# Side-chain edits in a minibinder against a Periweissella phasin

A tyrosine on the target, a phasin family protein from Periweissella, offered a hydrogen bond to a binder tryptophan partway along a mostly helical site. Every structure and outcome described here was computed, and none was tested in the laboratory.

Target sequence: MAKQSMASIQRFATNLQTVVDTTEETGNNVAPFYEKLATALEADKLADMPKAEFQEIAAEFNDATEVYEANAGRLNGAQAPIKMIGMYSNLKKHYAAYAQACRAMTDSLNVAEQTVDVEAFNAAGSAQEEEMDKVSATIQKMMGQANF

Starting binder sequence: MSREERFRRWQIGLIKAAAAILFFRAAQRGPELNEEIARDLSRVERLNREVVGPGDDPLRRAIREAIRRLRA

Backbone model:
Amino acid sequence: MAKQSMASIQRFATNLQTVVDTTEETGNNVAPFYEKLATALEADKLADMPKAEFQEIAAEFNDATEVYEANAGRLNGAQAPIKMIGMYSNLKKHYAAYAQACRAMTDSLNVAEQTVDVEAFNAAGSAQEEEMDKVSATIQKMMGQANF
Amino acid sequence: MSREERFRRWQIGLIKAAAAILFFRAAQRGPELNEEIARDLSRVERLNREVVGPGDDPLRRAIREAIRRLRA
Repeated sequence: MAKQSMASIQRFATNLQTVVDTTEETGNNVAPFYEKLATALEADKLADMPKAEFQEIAAEFNDATEVYEANAGRLNGAQAPIKMIGMYSNLKKHYAAYAQACRAMTDSLNVAEQTVDVEAFNAAGSAQEEEMDKVSATIQKMMGQANF
Repeated sequence: MSREERFRRWQIGLIKAAAAILFFRAAQRGPELNEEIARDLSRVERLNREVVGPGDDPLRRAIREAIRRLRA
């Protein structure tokens, strides 16, 4: 009984660790593409960007978003320990909102016209920042409350 | 806050989350996972050093202490 409970807790924590690690790896990979686009938008030089470069940025944004959406699914499919159910519900909500913000940013790019809905792009960026702060804070609280 | 500073904050938040998970796993584990957890903590320590810089850091100290306990 205690060994099975420990194994269940370890599987839950390992699944959460995978979500955090792939989130970090994906964000590190997409960051230079985000920086190129954000810089071009601030300079009002998106039209000067080579078509292939904008297409690559859009593809990298979509690939990152797909990782985050898959992670939201991994969190929804996992069973939290009973004492963590409330905080885990908040974590799932904030991570899903983060993934939705990333999808909104990806969708703000019009590849065919090489334009960006700047208001949507900026709102999505703000939402990503806000929701990731909540994700990390919730994880720290949930994991520290348990035994540390 | 600049975009670069916002991204650094994002990285630090995830590093702290990763460490919190590993500290929790260390407290809940059977002995068979000790070396796996210690290796992952060493990776997180390196990432923290790369992002935060080489100076004294409370999280890195906590990570090193956790590693010592796992390998004792």

That tyrosine was Tyr98. Toward one end of the site lay the target's acidic Glu35 and Glu42, and toward the other its hydrophobic Ile9, Met84 and Met143. The 72-residue binder laid its first helix along this stretch, with its second helix touching the edge. Each variant was made from the incumbent, the best design so far, and compared with it.

1. The first variant combined R3E and L14A. Binder Arg3 had formed salt bridges with target Glu35 and Glu42, while binder Leu14 rested against target Thr23, Glu24 and Met132. The pair was predicted to bind far more weakly. The binder could not be placed reliably, and either charge repulsion or lost hydrophobic packing may have been responsible.

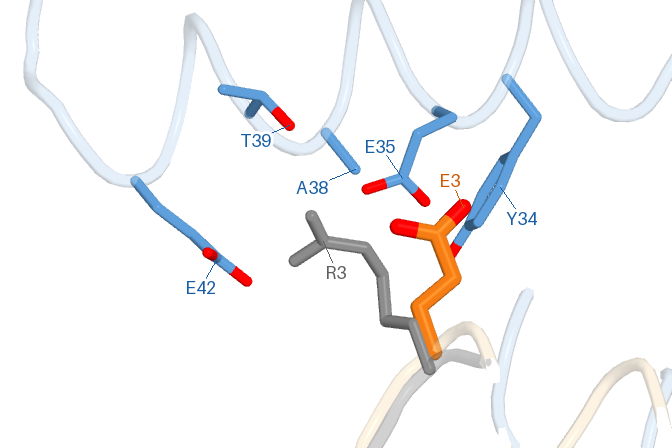
R3E is overlaid on the incumbent's pose, with the old side chain gray, the new one orange, and target residues including Glu35 and Glu42 blue. Each close-up shows one of several predicted models, with close polar atoms joined by dashes; some don't hold up in repeat predictions, and the text doesn't count them.

2. Next came Q11L and I21L. Binder Gln11 had hydrogen-bonded to target Asn28, and binder Ile21 sat among target Ala13, Leu16, Gln17, Val20, Ile139 and Met143. This variant was far inferior by the score, and its position was uncertain. Leucine branches differently from isoleucine and may have fitted poorly, but the loss of the polar group at position 11 could also have mattered.

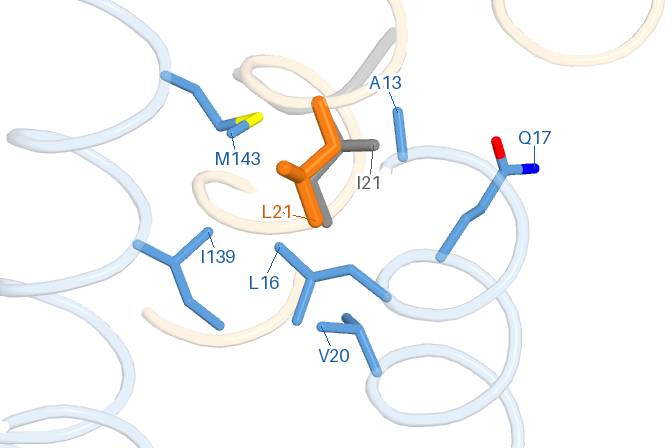
I21L is overlaid on the incumbent's pose among target Leu16, Val20, Ile139 and Met143.

3. F24L was paired with D40Y. Binder Phe24 had nestled against target Ile9, Ala13, Met84 and Met143, while Asp40, on the binder's second helix, hydrogen-bonded to target Gln17. The result was a much poorer predicted binder with no dependable pose. Leucine may have underfilled the hydrophobic patch, or tyrosine may have crowded a polar contact.

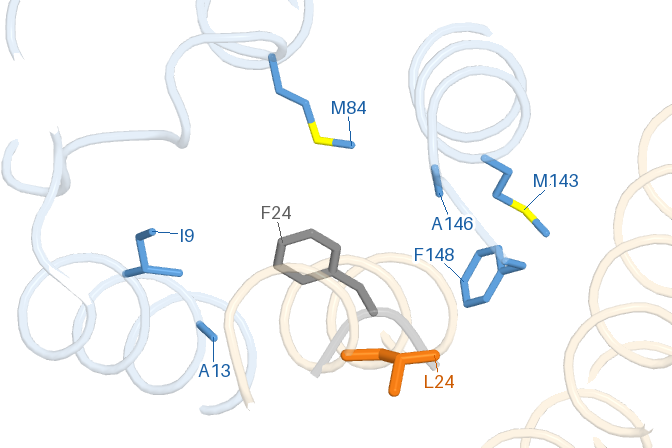
F24L is shown with target Ile9, Ala13, Met84 and Met143.

4. F7M replaced a binder ring that lay over target Gly27, Asn28 and Ala31. The edit was expected to hurt greatly, and no clear complex emerged. Glycine and alanine leave a shallow surface on a helix, which a flat ring plausibly covered better than a flexible chain.

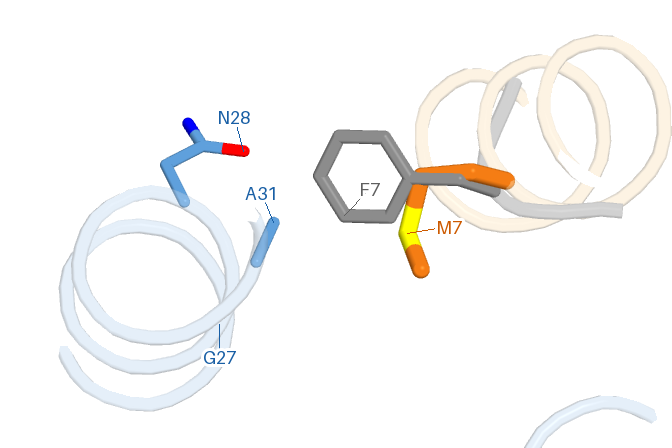
F7M is overlaid on the incumbent's pose beside target Gly27, Asn28 and Ala31.

5. R3E was then made alone. Besides its salt bridges, binder Arg3 had touched target Tyr34 and Ala38 and hydrogen-bonded to Thr39. Predicted binding was far weaker, with no trustworthy placement. This edit was therefore damaging even without L14A, probably because it set an acid against two glutamates.

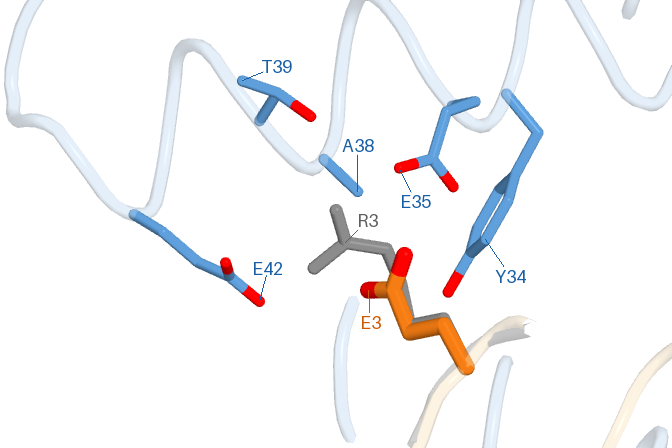
R3E is overlaid on the incumbent's pose near target Tyr34, Glu35, Thr39 and Glu42.

6. F7Q put an amide in place of the ring covering target Gly27, Asn28 and Ala31. By the score it was far inferior, and its contacts could not be assigned. With both a polar and a nonpolar chain faring badly here, the ring's shape seemed to matter.

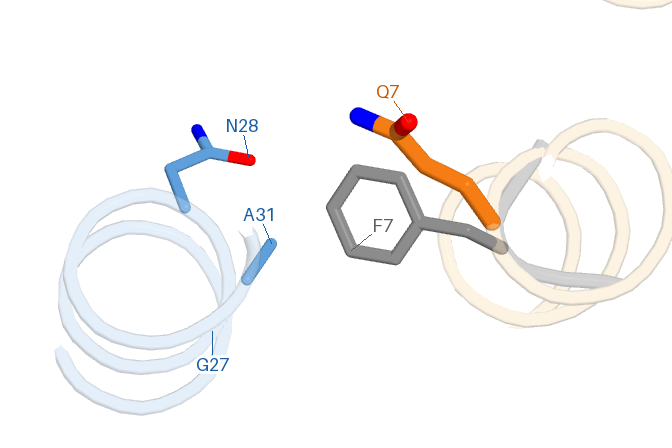
F7Q is shown against target Gly27, Asn28 and Ala31.

7. W10R came with R25H. Binder Trp10, the partner of target Tyr98, had also contacted target Thr23, Glu24, Gly27 and Met132. Binder Arg25 had hydrogen-bonded to target Gln10, Thr14 and Gln17. The variant was predicted to bind much more weakly and lacked a settled pose. Losing the indole may have cost packing, and histidine was probably too short to reproduce arginine's network.

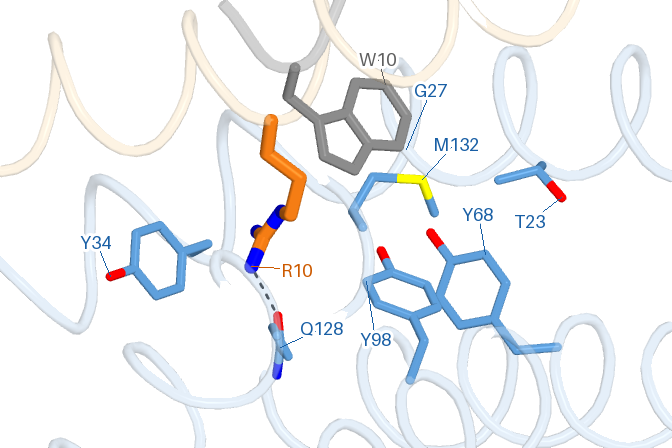
W10R is shown with target Thr23, Gly27, Tyr98 and Met132.

8. F24P changed the binder residue facing target Ile9, Ala13, Met84 and Met143. It gave a far poorer predicted binder, whose placement was unresolved. Proline removed both the aromatic surface and a backbone hydrogen-bond donor, so it may have disturbed the helix as well as the packing.

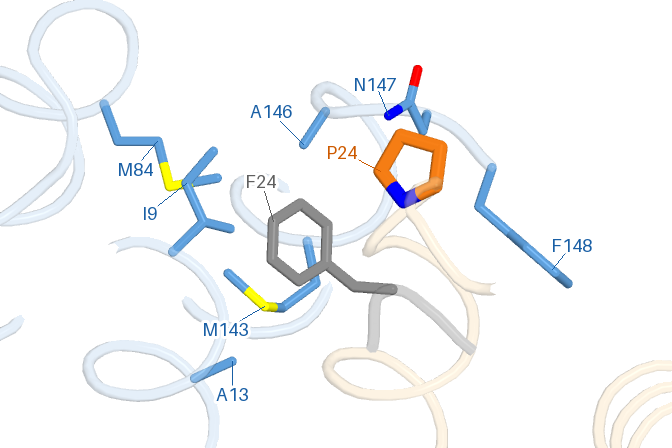
F24P is overlaid on the incumbent's pose near target Ile9, Met84 and Met143.

9. A20F and R25Q were made together. Binder Ala20 had touched target Gln140 and Met143, and binder Arg25 had linked target Gln10, Thr14 and Gln17. The combination was expected to hurt badly and yielded no reliable interface. Phenylalanine may have been too bulky, or glutamine too short.

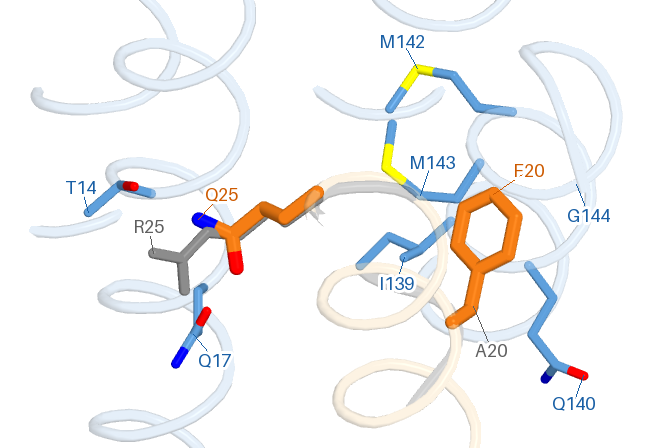
A20F and R25Q are overlaid on the incumbent's pose with target Thr14, Gln17, Gln140 and Met143.

10. W10Q and R25L replaced the binder's indole beside target Tyr98 and its arginine beside target Gln10, Thr14 and Gln17. This variant proved far inferior by the score, with an uncertain pose. Leucine's side chain cannot hydrogen-bond, which made position 25 a suspect, although Arg25 was never edited alone.

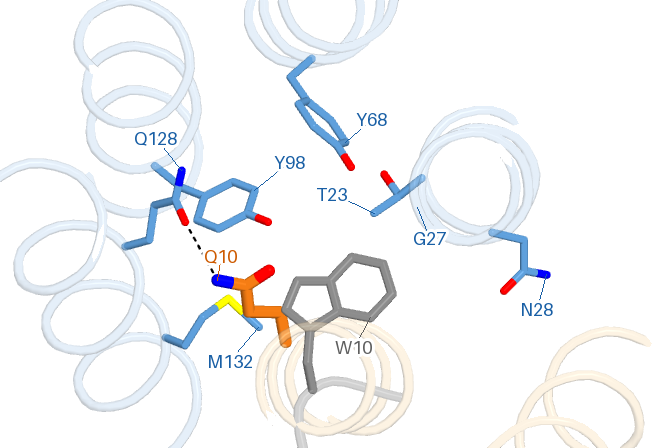
W10Q is shown among target Thr23, Gly27, Tyr98 and Met132.

11. G13I added a branched side chain where the binder had only grazed target Ser136 and Gln140. Modelled binding became far weaker, and no firm arrangement was found. Glycine probably allowed a close approach of the helices that isoleucine obstructed.

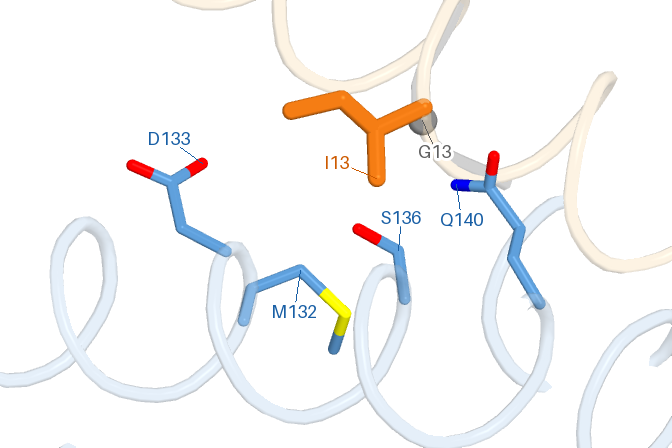
G13I is overlaid on the incumbent's pose facing target Ser136 and Gln140.

12. K16L exchanged a binder lysine that leaned on target Gln140. The edit was expected to hurt severely, and the pose became unreliable. That modest contact did not explain so large an effect.

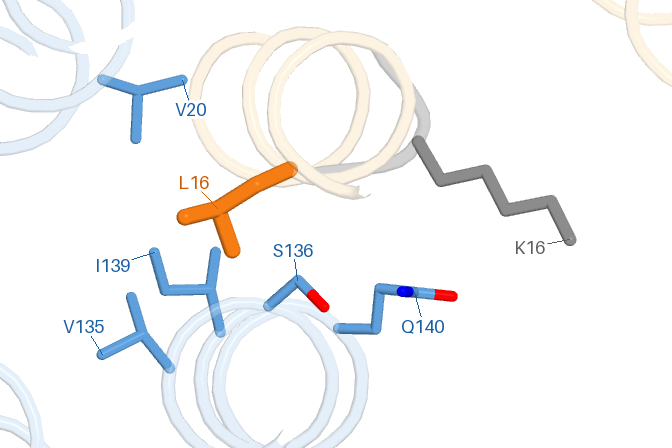
K16L is overlaid on the incumbent's pose near target Ser136, Ile139 and Gln140.

13. F23L altered the binder ring that met Phe148 at the target's tail. Predicted binding was about unchanged, and the starting design remained the incumbent. Binder Leu23 touched target Gln145 instead, and binder Gln28 reached target Gln10, while the binder's Phe7 lost target Gly27 and its Gln11 lost the bond to target Asn28. The ring at position 23 appeared dispensable, perhaps because it faced a loop.

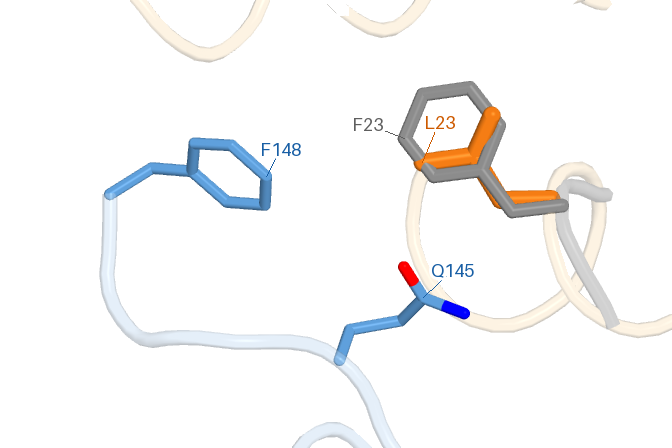
F23L is shown with target Gln145 and Phe148.

14. Q11R was combined with A20Q. Binder Gln11 had bonded to target Asn28, and binder Ala20 had rested on target Gln140 and Met143. This variant was predicted to bind far more tightly and became the incumbent. Binder Arg11 kept the hydrogen bond and added a salt bridge to target Glu24, while binder Gln20 extended the packing to target Gly144. Elsewhere, binder Arg9 paired with target Glu129, and target Phe148 switched from binder Phe23 to Phe24. Better charge matching and fuller packing were both plausible causes, but neither edit was tested alone.

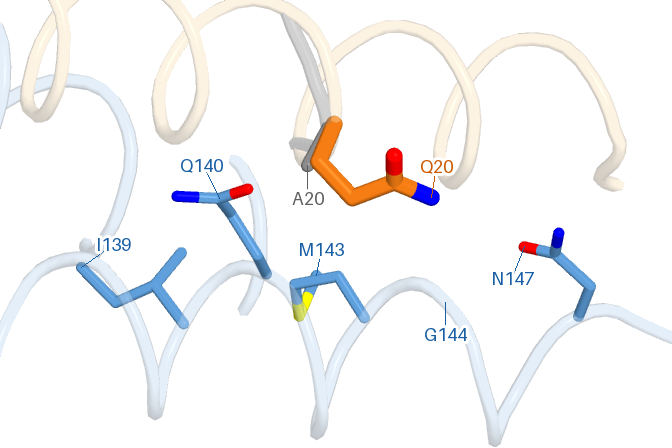
A20Q is shown beside target Gln140, Met143 and Gly144.

15. W10H and Q20A followed. Binder Trp10 had bonded to target Tyr98, and binder Gln20 had spanned target Gln140, Met143 and Gly144. The variant was inferior by the score. Binder His10 kept target Met132 but left Tyr98, hydrogen-bonding instead to Asp133 and the backbone of Glu129. Binder Ala20 reached only target Met143, and binder Arg9 lost its bridge to target Glu129. Reduced packing at either edited position could have explained the decline.

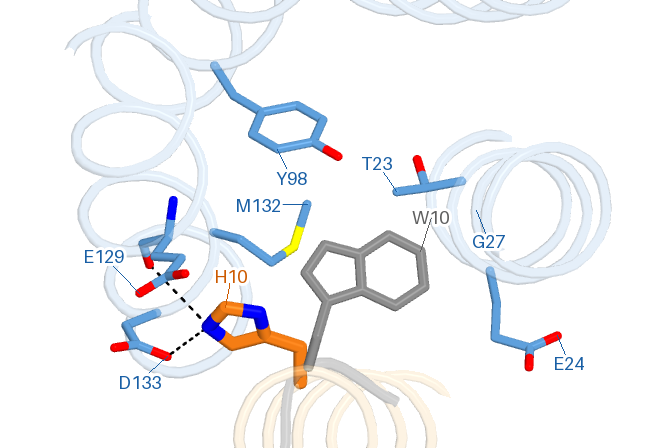
W10H is shown with target Tyr98, Glu129, Met132 and Asp133.

16. L22R replaced a binder leucine lying against target Gln17. A much poorer predicted binder resulted. Binder Arg22 kept that contact and gained a salt bridge to target Asp21, but binder Gln20 lost target Met143 and Gly144, and binder Phe24 lost target Phe148. The new charge pair apparently came at the expense of more valuable packing.

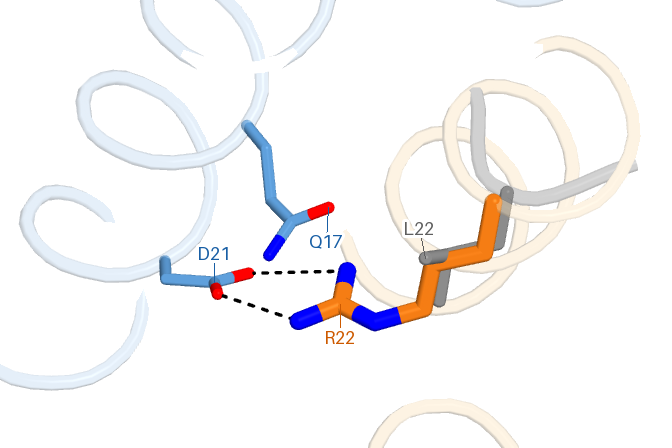
L22R is shown with target Gln17 and Asp21.

17. W10Q was now paired with A18K. Binder Trp10 had engaged target Thr23, Glu24, Gly27, Tyr98 and Met132, whereas binder Ala18 scarcely reached target Val20 and Asp21. The variant was about level by the score and was not carried forward. Binder Gln10 retained only target Met132, but binder Lys18 lay along target Val20 and formed salt bridges with Asp21 and Glu24. The lysine may have offset the loss of the indole, though the two effects were not separated.

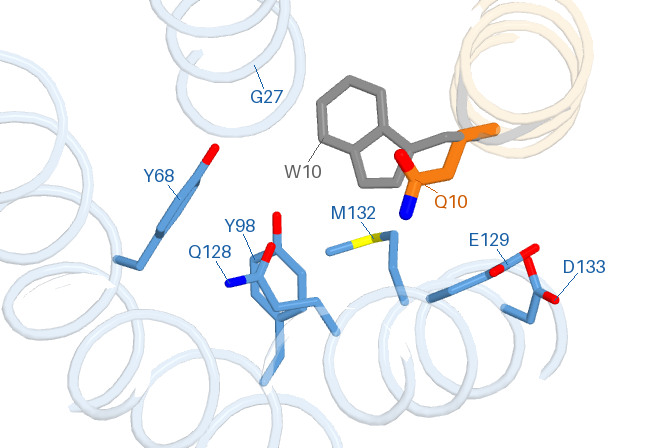
W10Q is shown near target Gly27, Tyr98 and Met132.

18. Q28T shortened a binder side chain that touched target Ile9 and Gln10. The edit was expected to help, and it joined Q11R and A20Q in the incumbent. Binder Thr28 met target Met6 and hydrogen-bonded to target Gln10. With a methyl and a hydroxyl close to the backbone, threonine likely suited this partly hydrophobic, partly polar edge.

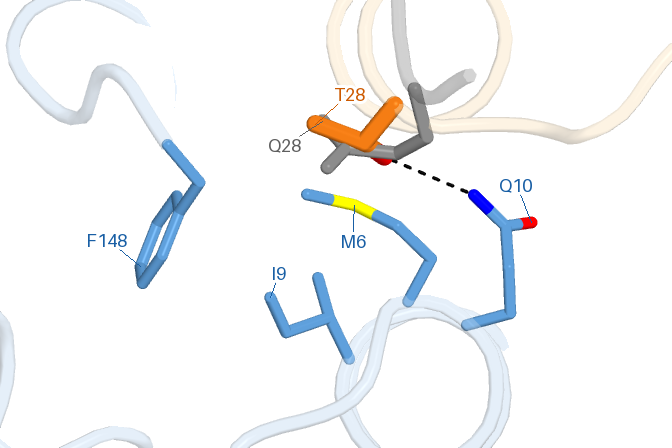
Q28T is shown with target Met6, Ile9 and Gln10.

19. R3W came with L33T. Binder Arg3 had bridged target Glu35 and Glu42, and Leu33, on the binder's second helix, had covered target Gln10. The pair was predicted to bind more weakly. Binder Trp3 lay against target Ala31 and Tyr34 without the salt bridges, and binder Thr33 made no lasting contact. Binder Glu4 came near the like-charged target Glu35, binder Arg6 lost its bridge to target Glu129, and binder Arg25 lost side-chain contacts with target Gln10. Both ends of the interface seemed to suffer, so neither edit could be singled out.

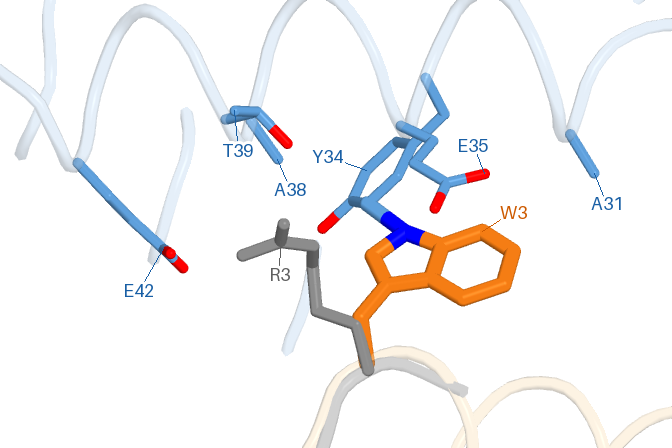
R3W is shown with target Ala31, Tyr34, Glu35 and Glu42.

The best design overall was variant 18, which carried Q11R, A20Q and Q28T. It was predicted to bind far more tightly than the start, through a confidently modelled interface.

Final binder sequence: MSREERFRRWRIGLIKAAAQILFFRAATRGPELNEEIARDLSRVERLNREVVGPGDDPLRRAIREAIRRLRA

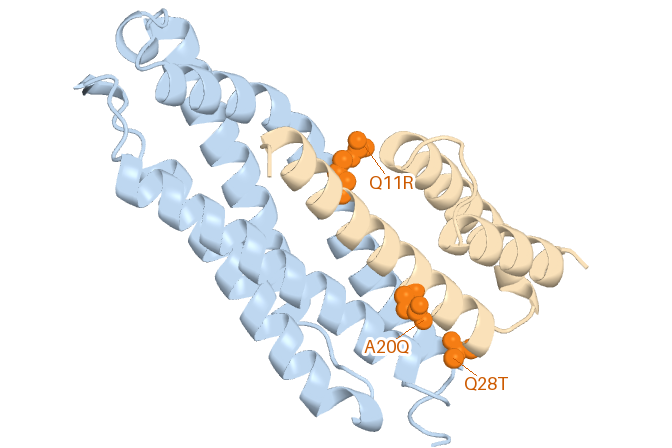
The final complex is shown with the target pale blue, the binder pale orange, and the side chains changed by Q11R, A20Q and Q28T as orange spheres.

Against this target, the predictions favored a long binder helix with positive charge facing the acidic patches: Arg3 toward target Glu35 and Glu42, Arg6 and Arg9 toward target Glu129, and Arg11 toward target Glu24. They favored phenylalanine at binder position 7 and, at the hydrophobic end, the retention of Phe24 and Ile21. Polar side chains completed the binder's fit, with Thr28 supported by a single edit, and Arg11, Gln20 and Arg25 only by paired ones. Binder Trp10 was replaced without loss only alongside Lys18, whereas position 23 tolerated leucine.

The predictions argued against an acid at binder position 3, methionine or glutamine at 7, a bulky residue such as isoleucine at 13, leucine at 16 and proline at 24. They also disfavored arginine at 22, where an added salt bridge came with lost packing elsewhere.